Side-chain substitutions in an antibody Fv against ribonuclease P protein

The target is the protein component of ribonuclease P from Candidatus Berkelbacteria.

Target sequence: MLKNIHRLRKSREIQRVFQKGKQTRSQNFIIRYLPSRNQVSRFAFVVGTKVDKRATRRNALKRQMREVVRKNLEKVPAGFDIIIIGNKIPNWPIEQKKIVDELGKLLLSLH

Starting Fv, numbered sequentially along each chain: VH: QVQLQQPGAELVKPGASVKLSCKASGYIGRSTSMHWVKQRPGHGLEWIGEIFPHYGRANYNEKIQKKATLTADKSSSTAFMQLSSLTSEDSAVYYCARFDKVTMTTVWGAGTTVTVSS VL: DILLTQSPAILSVSPGERVSFSCRASQSVIDLLHWYQQRTNGSPRLLIKYTTELESGIPSRFSGSGSGTDFTLSINSVESEDIANYYCQQSLIYPTTFGSGTKLEIK

Predicted structure:
Amino acid sequence: MLKNIHRLRKSREIQRVFQKGKQTRSQNFIIRYLPSRNQVSRFAFVVGTKVDKRATRRNALKRQMREVVRKNLEKVPAGFDIIIIGNKIPNWPIEQKKIVDELGKLLLSLH
Amino acid sequence: QVQLQQPGAELVKPGASVKLSCKASGYIGRSTSMHWVKQRPGHGLEWIGEIFPHYGRANYNEKIQKKATLTADKSSSTAFMQLSSLTSEDSAVYYCARFDKVTMTTVWGAGTTVTVSS
Amino acid sequence: DILLTQSPAILSVSPGERVSFSCRASQSVIDLLHWYQQRTNGSPRLLIKYTTELESGIPSRFSGSGSGTDFTLSINSVESEDIANYYCQQSLIYPTTFGSGTKLEIK
């Protein structure tokens, strides 16, 4: 599990990342990120109903996204507030290998 | 074991600038940061800032902004700190330290003694 | 900025005694609180990371405890080589800050 220190939770902080953050994207994921006063990077995960109407499936995708971040923490620059957004995904469920590879590469692109 | 090499001393005149170096042996990763810490004689430790050499991104202590500029050369595994507009209050030992932000593994240099004298 | 207050400024103890160093943060630093030793004319040396984790090569007589805002470094049997200044440091919030230090003296 991703440690609590890496969780971005406050609405105000999340809104600031949406409004002021840089964006990068892949086929299935969008990342918005903004420098913060925290020295450790913090993550929020967003999967909207456009991805899947069922909450259980959205939560399953969020868990997979969190696991990818946890395994790749050393590859993510420190000191950012980061929102990882599941884009529209036409072939749900996506294979875990595709999630790992695609999101992992996207995380490497952050600077 | 990772080692940090710093020059032992620098003698500089008031108003001048000095560029301090810190050469690391070993690999510089994405989570590696190089920190600079000031210590005046008989005083505690004051954080100046850090640089992530992989990204070239620096974070500074606001109390020392405009005094220090941090840079790094990944190919030589060397971090640099330029101190400008020197005064006698800048006379201190300046340590560099290598940190891994994920594991908090650390190595400290022996420090460079900067003496600002007319 | 997170202020780290160390008390007392000087601890004077006899060899073999247990000693404790106090560090109080002005706001929670969770467990991102670290302890350093600095001997006269030496570089800072990491002793304890993340409040309780003993750094490799550090004698087991050193230990750390606490959370949030109140932290303690302990030496369960002080030795003469432990004469030094001790600093706490937080790494949660920019700027990184150090405590003012506690000097350990042997009677």

All structures and outcomes here are computed predictions about the interface, not measurements.

1. The first mutant combines VH Asp100→Asn in CDR-H3 with VL Tyr94→Leu in CDR-L3. The aspartate has no steady partner, while the tyrosine lies along the target loop Arg37–Gln39 and shares a backbone hydrogen bond with Arg37. This mutant is predicted to outperform the starting design and becomes the reference, the design on which further substitutions are made and judged. VH Asn100 hydrogen-bonds to target Glu74, which VH Ser31 now also engages. VL Leu94 keeps the backbone bond and still touches target Gln39. Removing a negative charge may ease the approach to the glutamate, although the two substitutions are not tested separately.

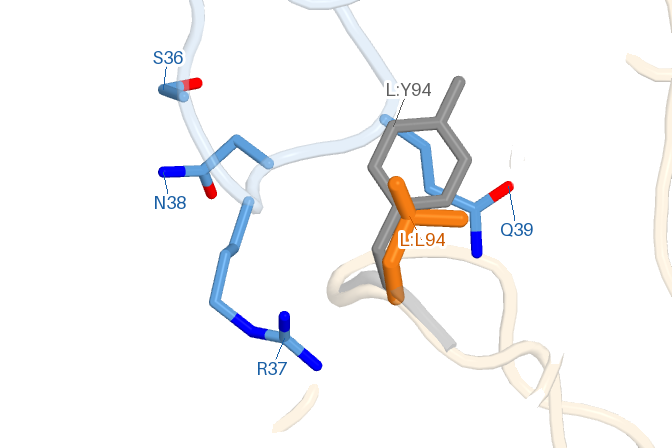
VL Tyr94→Leu beside target Ser36–Gln39, with the old side chain gray, the new one orange and target residues blue. The close-ups each come from a single predicted structure, whose polar contacts are dashed; some don't hold up in repeat predictions, and the text doesn't count them.

2. VH Arg57→Ser in CDR-H2 is paired with VH Met104→Ile in CDR-H3. The arginine hydrogen-bonds to the backbone of target Ala78 and rests on Phe80, whereas the methionine only grazes target Val40. Predicted affinity stands far below that of the reference, which is retained. No reliable binding geometry emerges. Serine is probably too short to replace the arginine's contacts, but the isoleucine may also disturb its own loop.

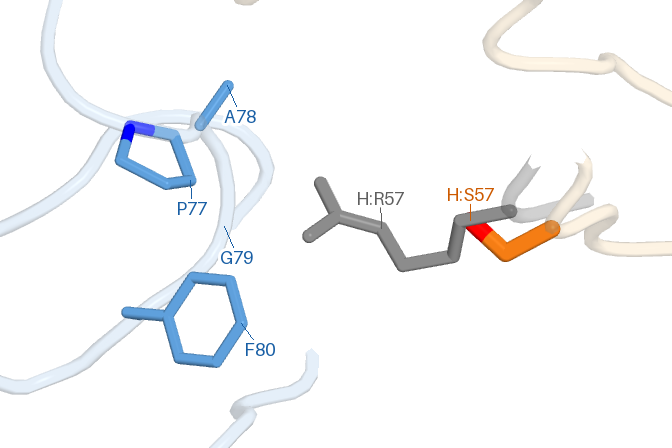
VH Arg57→Ser beside target Pro77–Phe80.

3. This mutant carries VH Tyr55→Ala in CDR-H2 and VL Thr96→Ile in CDR-L3. The tyrosine lies against target Pro77 and His111, and the threonine hydrogen-bonds to target Gln39. The pair greatly weakens predicted binding and is dropped. The complex cannot be modelled with confidence. Alanine gives up the ring's surface and isoleucine lacks a hydroxyl, so either could be responsible.

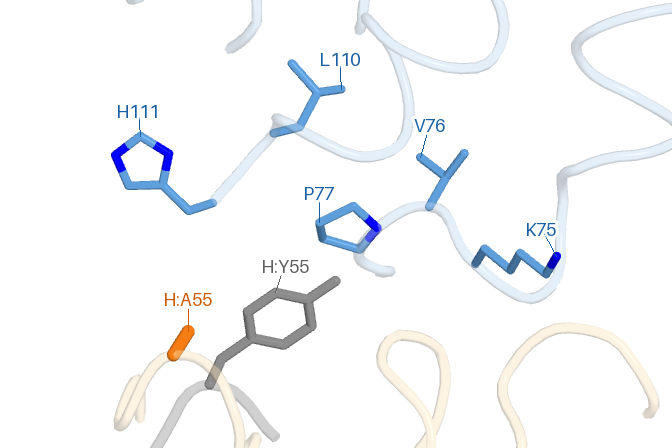
VH Tyr55→Ala beside target Lys75–Pro77, Leu110 and His111.

4. VH Ser31→Ala in CDR-H1 accompanies VL Ile93→Leu in CDR-L3. The serine touches target Glu74 and bonds to its backbone through both main chain and hydroxyl. The isoleucine contacts target Arg37 and Asn38, and its backbone bonds to Gln39. The thing to know about this pair is that it strengthens the predicted interaction, so both substitutions enter the reference. Alanine keeps everything except the hydroxyl's bond, and leucine repeats the isoleucine's contacts. The hydroxyl thus appears dispensable, but the contacts do not explain the gain.

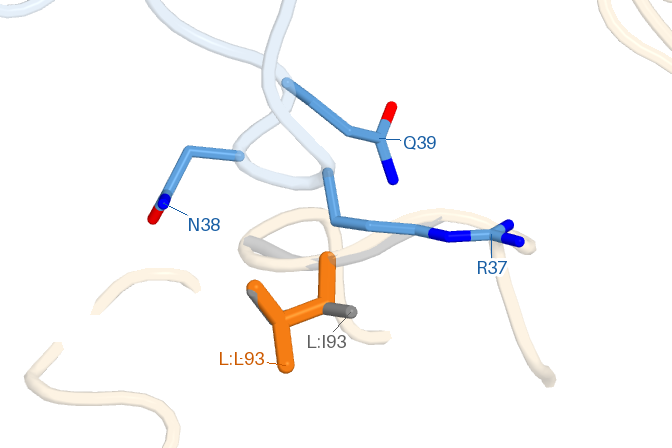
VL Ile93→Leu beside target Arg37, Asn38 and Gln39.

5. Two basic residues change, through VH Arg30→Lys in CDR-H1 and VH Lys101→His in CDR-H3. VH Arg30 leans on Lys75 in a target helix, while VH Lys101 hydrogen-bonds to target Gln39 and touches Ala78. The Fv bearing both is predicted to underperform the reference by a wide margin, and neither is kept. Its placement on the target is uncertain. One plausible cost is that histidine, shorter and stiffer than lysine, cannot bridge the two target loops.

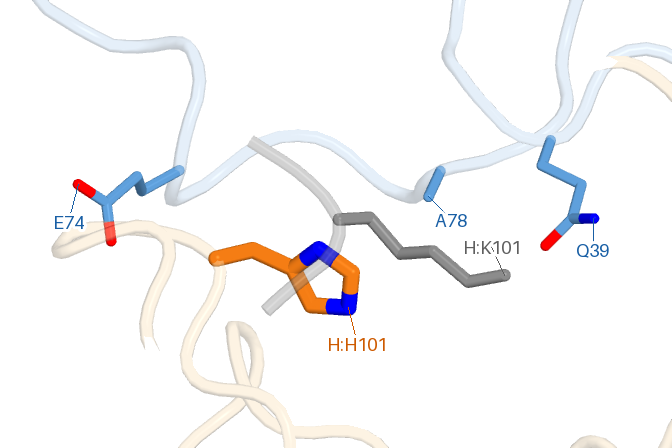
VH Lys101→His, superimposed on the reference pose, beside target Gln39, Glu74 and Ala78.

6. VH Lys101→His now comes with VL Leu92→Tyr in CDR-L3. Both original residues hydrogen-bond to target Gln39, the lysine by its side chain and the leucine backbone to backbone. Computed affinity falls far below that of the reference, which stays. There is no dependable structure to inspect. The histidine is again a suspect, though a bulky tyrosine could also displace the backbone that pairs with the target.

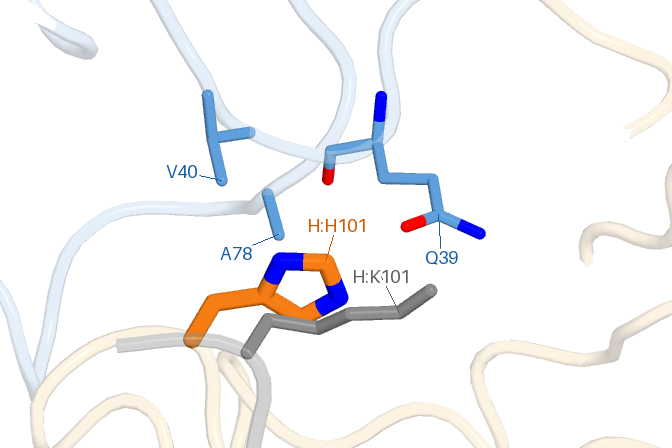
VH Lys101→His beside target Gln39, Val40 and Ala78.

7. Within CDR-L3, VL Ser91→Leu joins the reversion VL Leu94→Tyr. The serine scarcely reaches target Gln39, while VL Leu94 rests on that residue and pairs with the backbone of target Arg37. The substitutions leave predicted binding about unchanged and are not adopted. VL Leu91 remains marginal, and the tyrosine adds contact with target Arg37 and Asn38. However, the hydrogen bonds from VH Asn100 to target Glu74 and from VL Thr96 to target Gln39 disappear. The gains and losses may cancel.

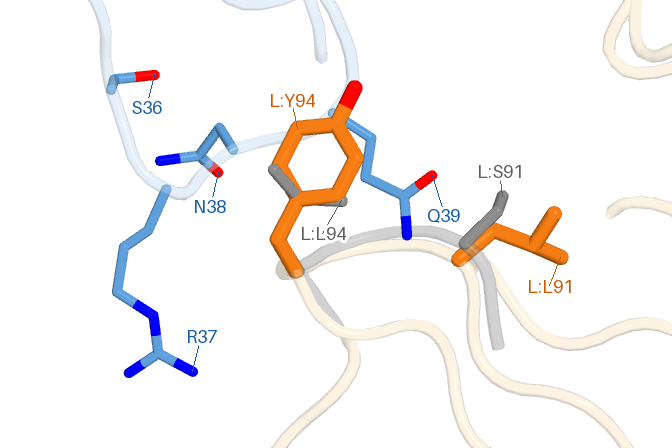
VL Leu94→Tyr and VL Ser91→Leu beside target Ser36–Gln39.

8. VH Arg30→Lys is combined with VL Leu94→Tyr, replacing side chains that touch target Lys75 and Gln39, respectively. The point to note is that the modelled interaction weakens, so the reference holds. The new lysine still meets target Lys75 and adds a hydrogen bond to the backbone of Leu108, while the tyrosine gains contact with target Arg37. These additions do not account for the decline. Since the tyrosine is tolerated in mutant 7, a preference for arginine at VH 30 is a reasonable, if unproven, inference.

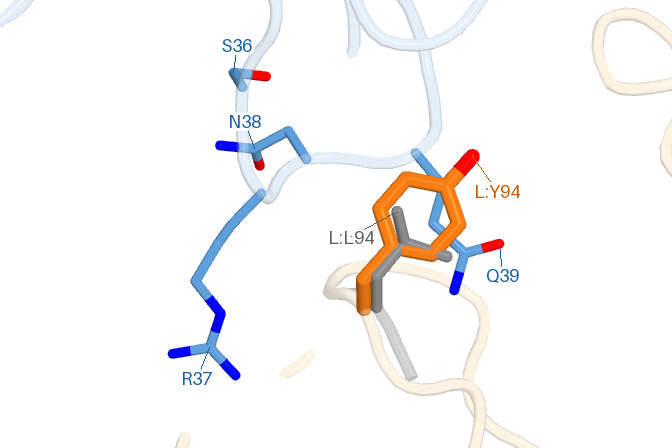
VL Leu94→Tyr beside target Ser36–Gln39.

9. Here VH Lys101→His accompanies VL Leu94→Tyr. The lysine spans target Gln39 and Ala78, and the leucine meets target Arg37 and Gln39. This Fv is predicted to underperform the reference and is set aside. The tyrosine again lies against target Arg37. Histidine keeps the contact with target Ala78 but loses the bond to Gln39, and VH Asn100 loses its bond to target Glu74. This supports the idea that lysine's reach matters, while the steeper declines in mutants 5 and 6 suggest that the accompanying substitution counts too.

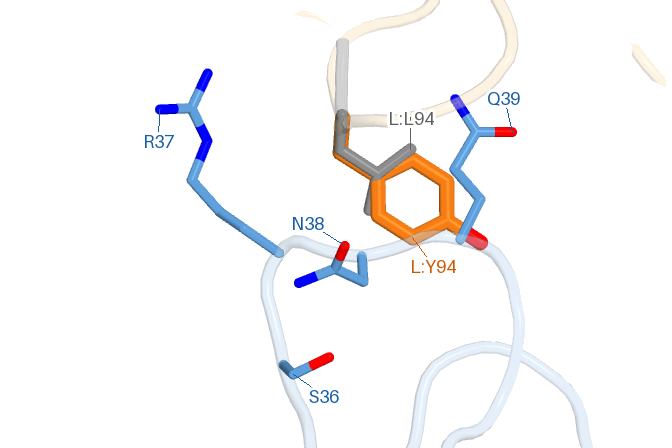
VL Leu94→Tyr with target Ser36, Arg37, Asn38 and Gln39.

10. VH Arg30→Ile and VL Thr96→Ile replace the residue lying on target Lys75 and a hydrogen-bond partner of target Gln39. Expected affinity stands far below that of the reference, and both are discarded. No convincing arrangement of the complex is found. VL Ile96 is common to this mutant and mutant 3, which points to a need for the threonine hydroxyl, although each carries a second potentially costly change.

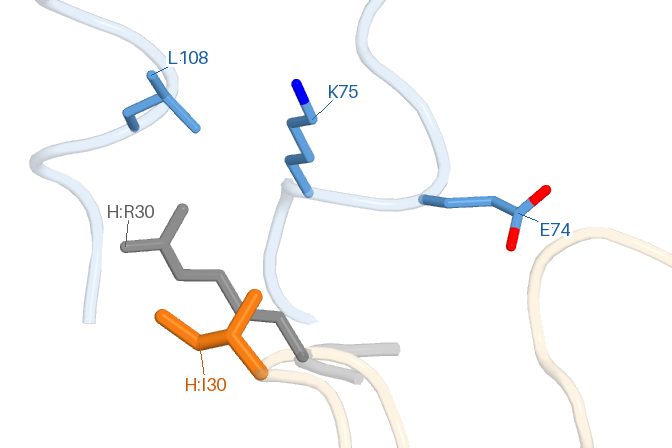
VH Arg30→Ile, superimposed on the reference pose, beside target Glu74, Lys75 and Leu108.

11. VH Lys101→Tyr and VL Leu92→Ser alter two residues that hydrogen-bond to target Gln39, the lysine also touching Ala78. Together they sharply weaken predicted binding, leaving the reference in place. The new contacts cannot be assigned reliably. Tyrosine, like histidine, may be a poor stand-in for a flexible chain ending in an amine. Serine can in principle make the same backbone bond as leucine, but might support the loop's shape less well.

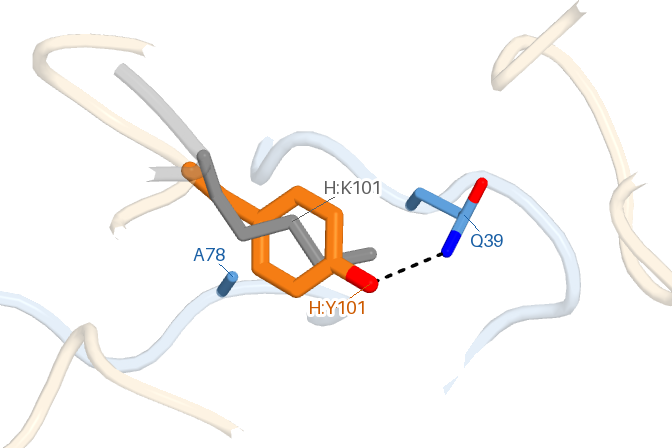
VH Lys101→Tyr beside target Gln39 and Ala78.

12. VH Val102→Ser in CDR-H3 is paired with VL Leu93→Phe. The valine sits against Leu73 and Glu74 of the target helix, and the leucine against target Arg37 and Asn38. What matters here is that the computed interaction becomes much weaker, so neither is carried forward. The binding mode is unresolved. Serine may sacrifice nonpolar contact with the helix, and phenylalanine may crowd a site that accepts both leucine and isoleucine.

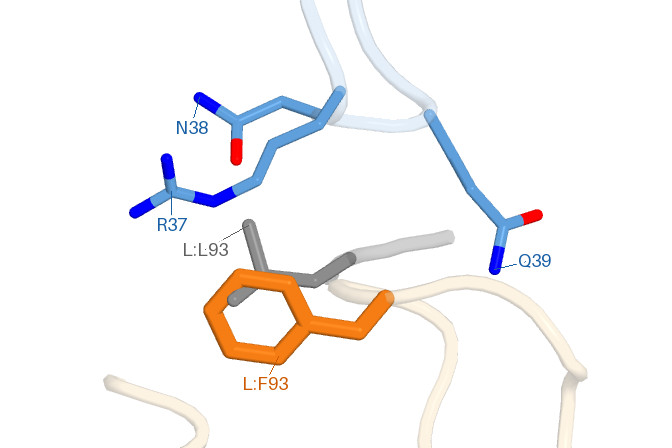
VL Leu93→Phe beside target Arg37, Asn38 and Gln39.

13. VH Tyr55→Phe removes a hydroxyl from the ring that touches target Pro77 and His111, and VH Val102→Ile adds a carbon beside target Leu73 and Glu74. The mutant is predicted to underperform the reference and is not kept. Both new side chains retain their partners, and VH Arg30 gains hydrogen bonds to the backbone of target Lys75 and Leu110. Elsewhere, VH Asn100 releases target Glu74, VL Tyr50 leaves target Ile5, and VL Glu53 loses its salt bridge to target Lys3. Small local changes may therefore shift the Fv enough to cost distant contacts.

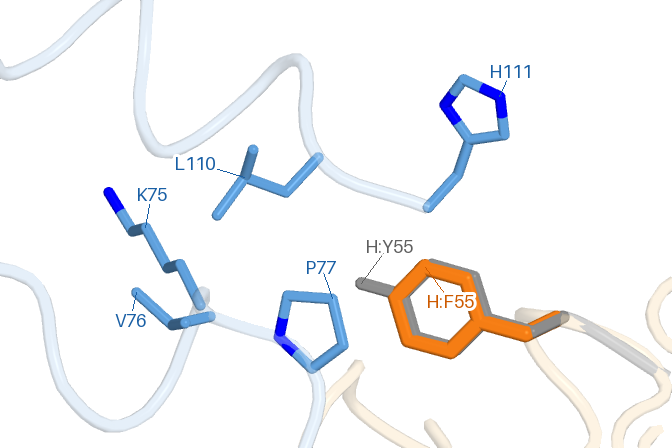
VH Tyr55→Phe beside target Lys75–Pro77, Leu110 and His111.

14. VH Arg30→Phe and VH Tyr55→Arg exchange basic and aromatic character between two loops. The original arginine touches target Lys75, and the tyrosine covers target Pro77 and His111. Predicted affinity lies below that of the reference, which is retained. Phenylalanine preserves the contact with target Lys75. The new arginine touches target His111 and bonds to the backbone of Leu110, but no longer covers Pro77. Aromatic rings fit well against proline, so that loss may contribute, as may the removal of VH Arg30.

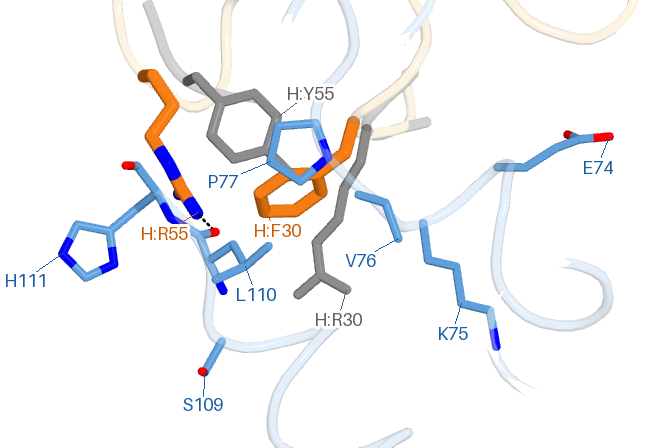
VH Tyr55→Arg and VH Arg30→Phe beside target Glu74–Pro77 and Ser109–His111.

15. VL Tyr50→Phe in CDR-L2 comes with the reversion VL Leu93→Ile. The tyrosine contacts target Ile5, while the leucine touches target Arg37 and Asn38 and bonds through its backbone to Gln39. The pair leaves modelled binding essentially unchanged, and the reference stays. All these contacts persist, suggesting that the ring at VL 50 suffices and that either aliphatic isomer serves at VL 93. The result also hints, without isolating the effect, that VH Ala31 matters more to the gain in mutant 4.

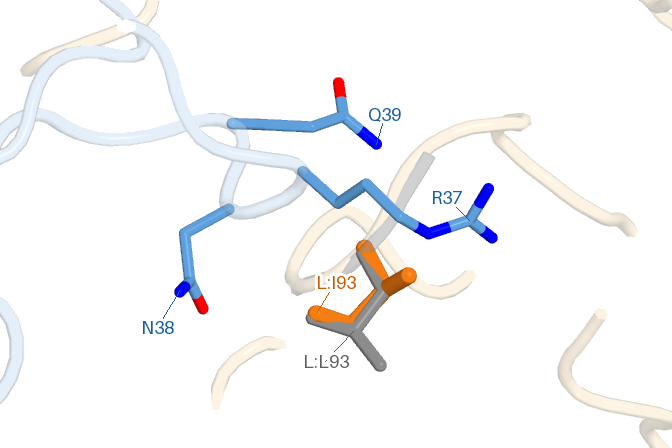
VL Leu93→Ile beside target Arg37, Asn38 and Gln39.

16. VH Arg57→Asn is combined with VH Asn100→Leu. The arginine engages target Ala78 and Phe80, and the original asparagine hydrogen-bonds to target Glu74. The thing to know is that the predicted interaction weakens greatly, so the pair is rejected. No trustworthy model of the complex results. Asparagine at VH 57, like serine earlier, probably lacks the arginine's reach, and leucine at VH 100 offers the glutamate no side-chain hydrogen bond.

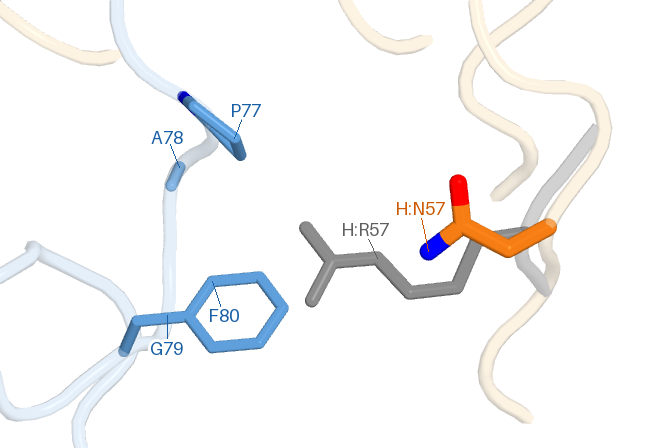
VH Arg57→Asn, superimposed on the reference pose, beside target Pro77–Phe80.

The best design overall is mutant 4, which carries VH Ser31→Ala, VH Asp100→Asn, VL Ile93→Leu and VL Tyr94→Leu. Its interface is modelled with confidence, and it is predicted to be far better than the starting Fv.

Final sequence: VH: QVQLQQPGAELVKPGASVKLSCKASGYIGRATSMHWVKQRPGHGLEWIGEIFPHYGRANYNEKIQKKATLTADKSSSTAFMQLSSLTSEDSAVYYCARFNKVTMTTVWGAGTTVTVSS VL: DILLTQSPAILSVSPGERVSFSCRASQSVIDLLHWYQQRTNGSPRLLIKYTTELESGIPSRFSGSGSGTDFTLSINSVESEDIANYYCQQSLLLPTTFGSGTKLEIK

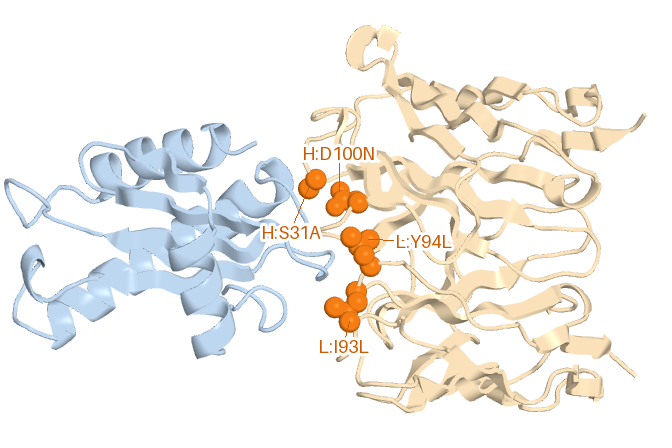
The final complex, with the target pale blue, the Fv pale orange and side chains that differ from the start as orange spheres.

The predictions favor a binder that holds two stretches of the target together, Arg37–Gln39 and Leu73–Phe80. Because the substitutions come in pairs, preferences at single positions remain inferences. Along the first stretch, the backbone of VL 92–94 supplies hydrogen bonds, with leucine at 92, leucine or isoleucine at 93, and leucine at 94, where tyrosine brings no evident benefit. Target Gln39 appears best served by a hydroxyl at VL 96 and a long, flexible lysine at VH 101.

Along the second stretch, the favored partners for target Leu73 and Glu74 are a small residue at VH 31, a neutral hydrogen-bond donor at VH 100 and valine at VH 102. Arginine is preferred at VH 30 beside target Lys75, tyrosine at VH 55 over target Pro77 and His111, and arginine at VH 57 for target Ala78 and Phe80. Near the target's N terminus, either tyrosine or phenylalanine at VL 50 suits Ile5.

The predictions argue against shortening VH 55 or 57, placing rings at VH 101 or VL 93, and making VH 100 or VL 96 nonpolar. Even conservative substitutions that keep their local contacts, or add a hydrogen bond, can accompany weaker predicted binding, so each is best judged across the whole interface.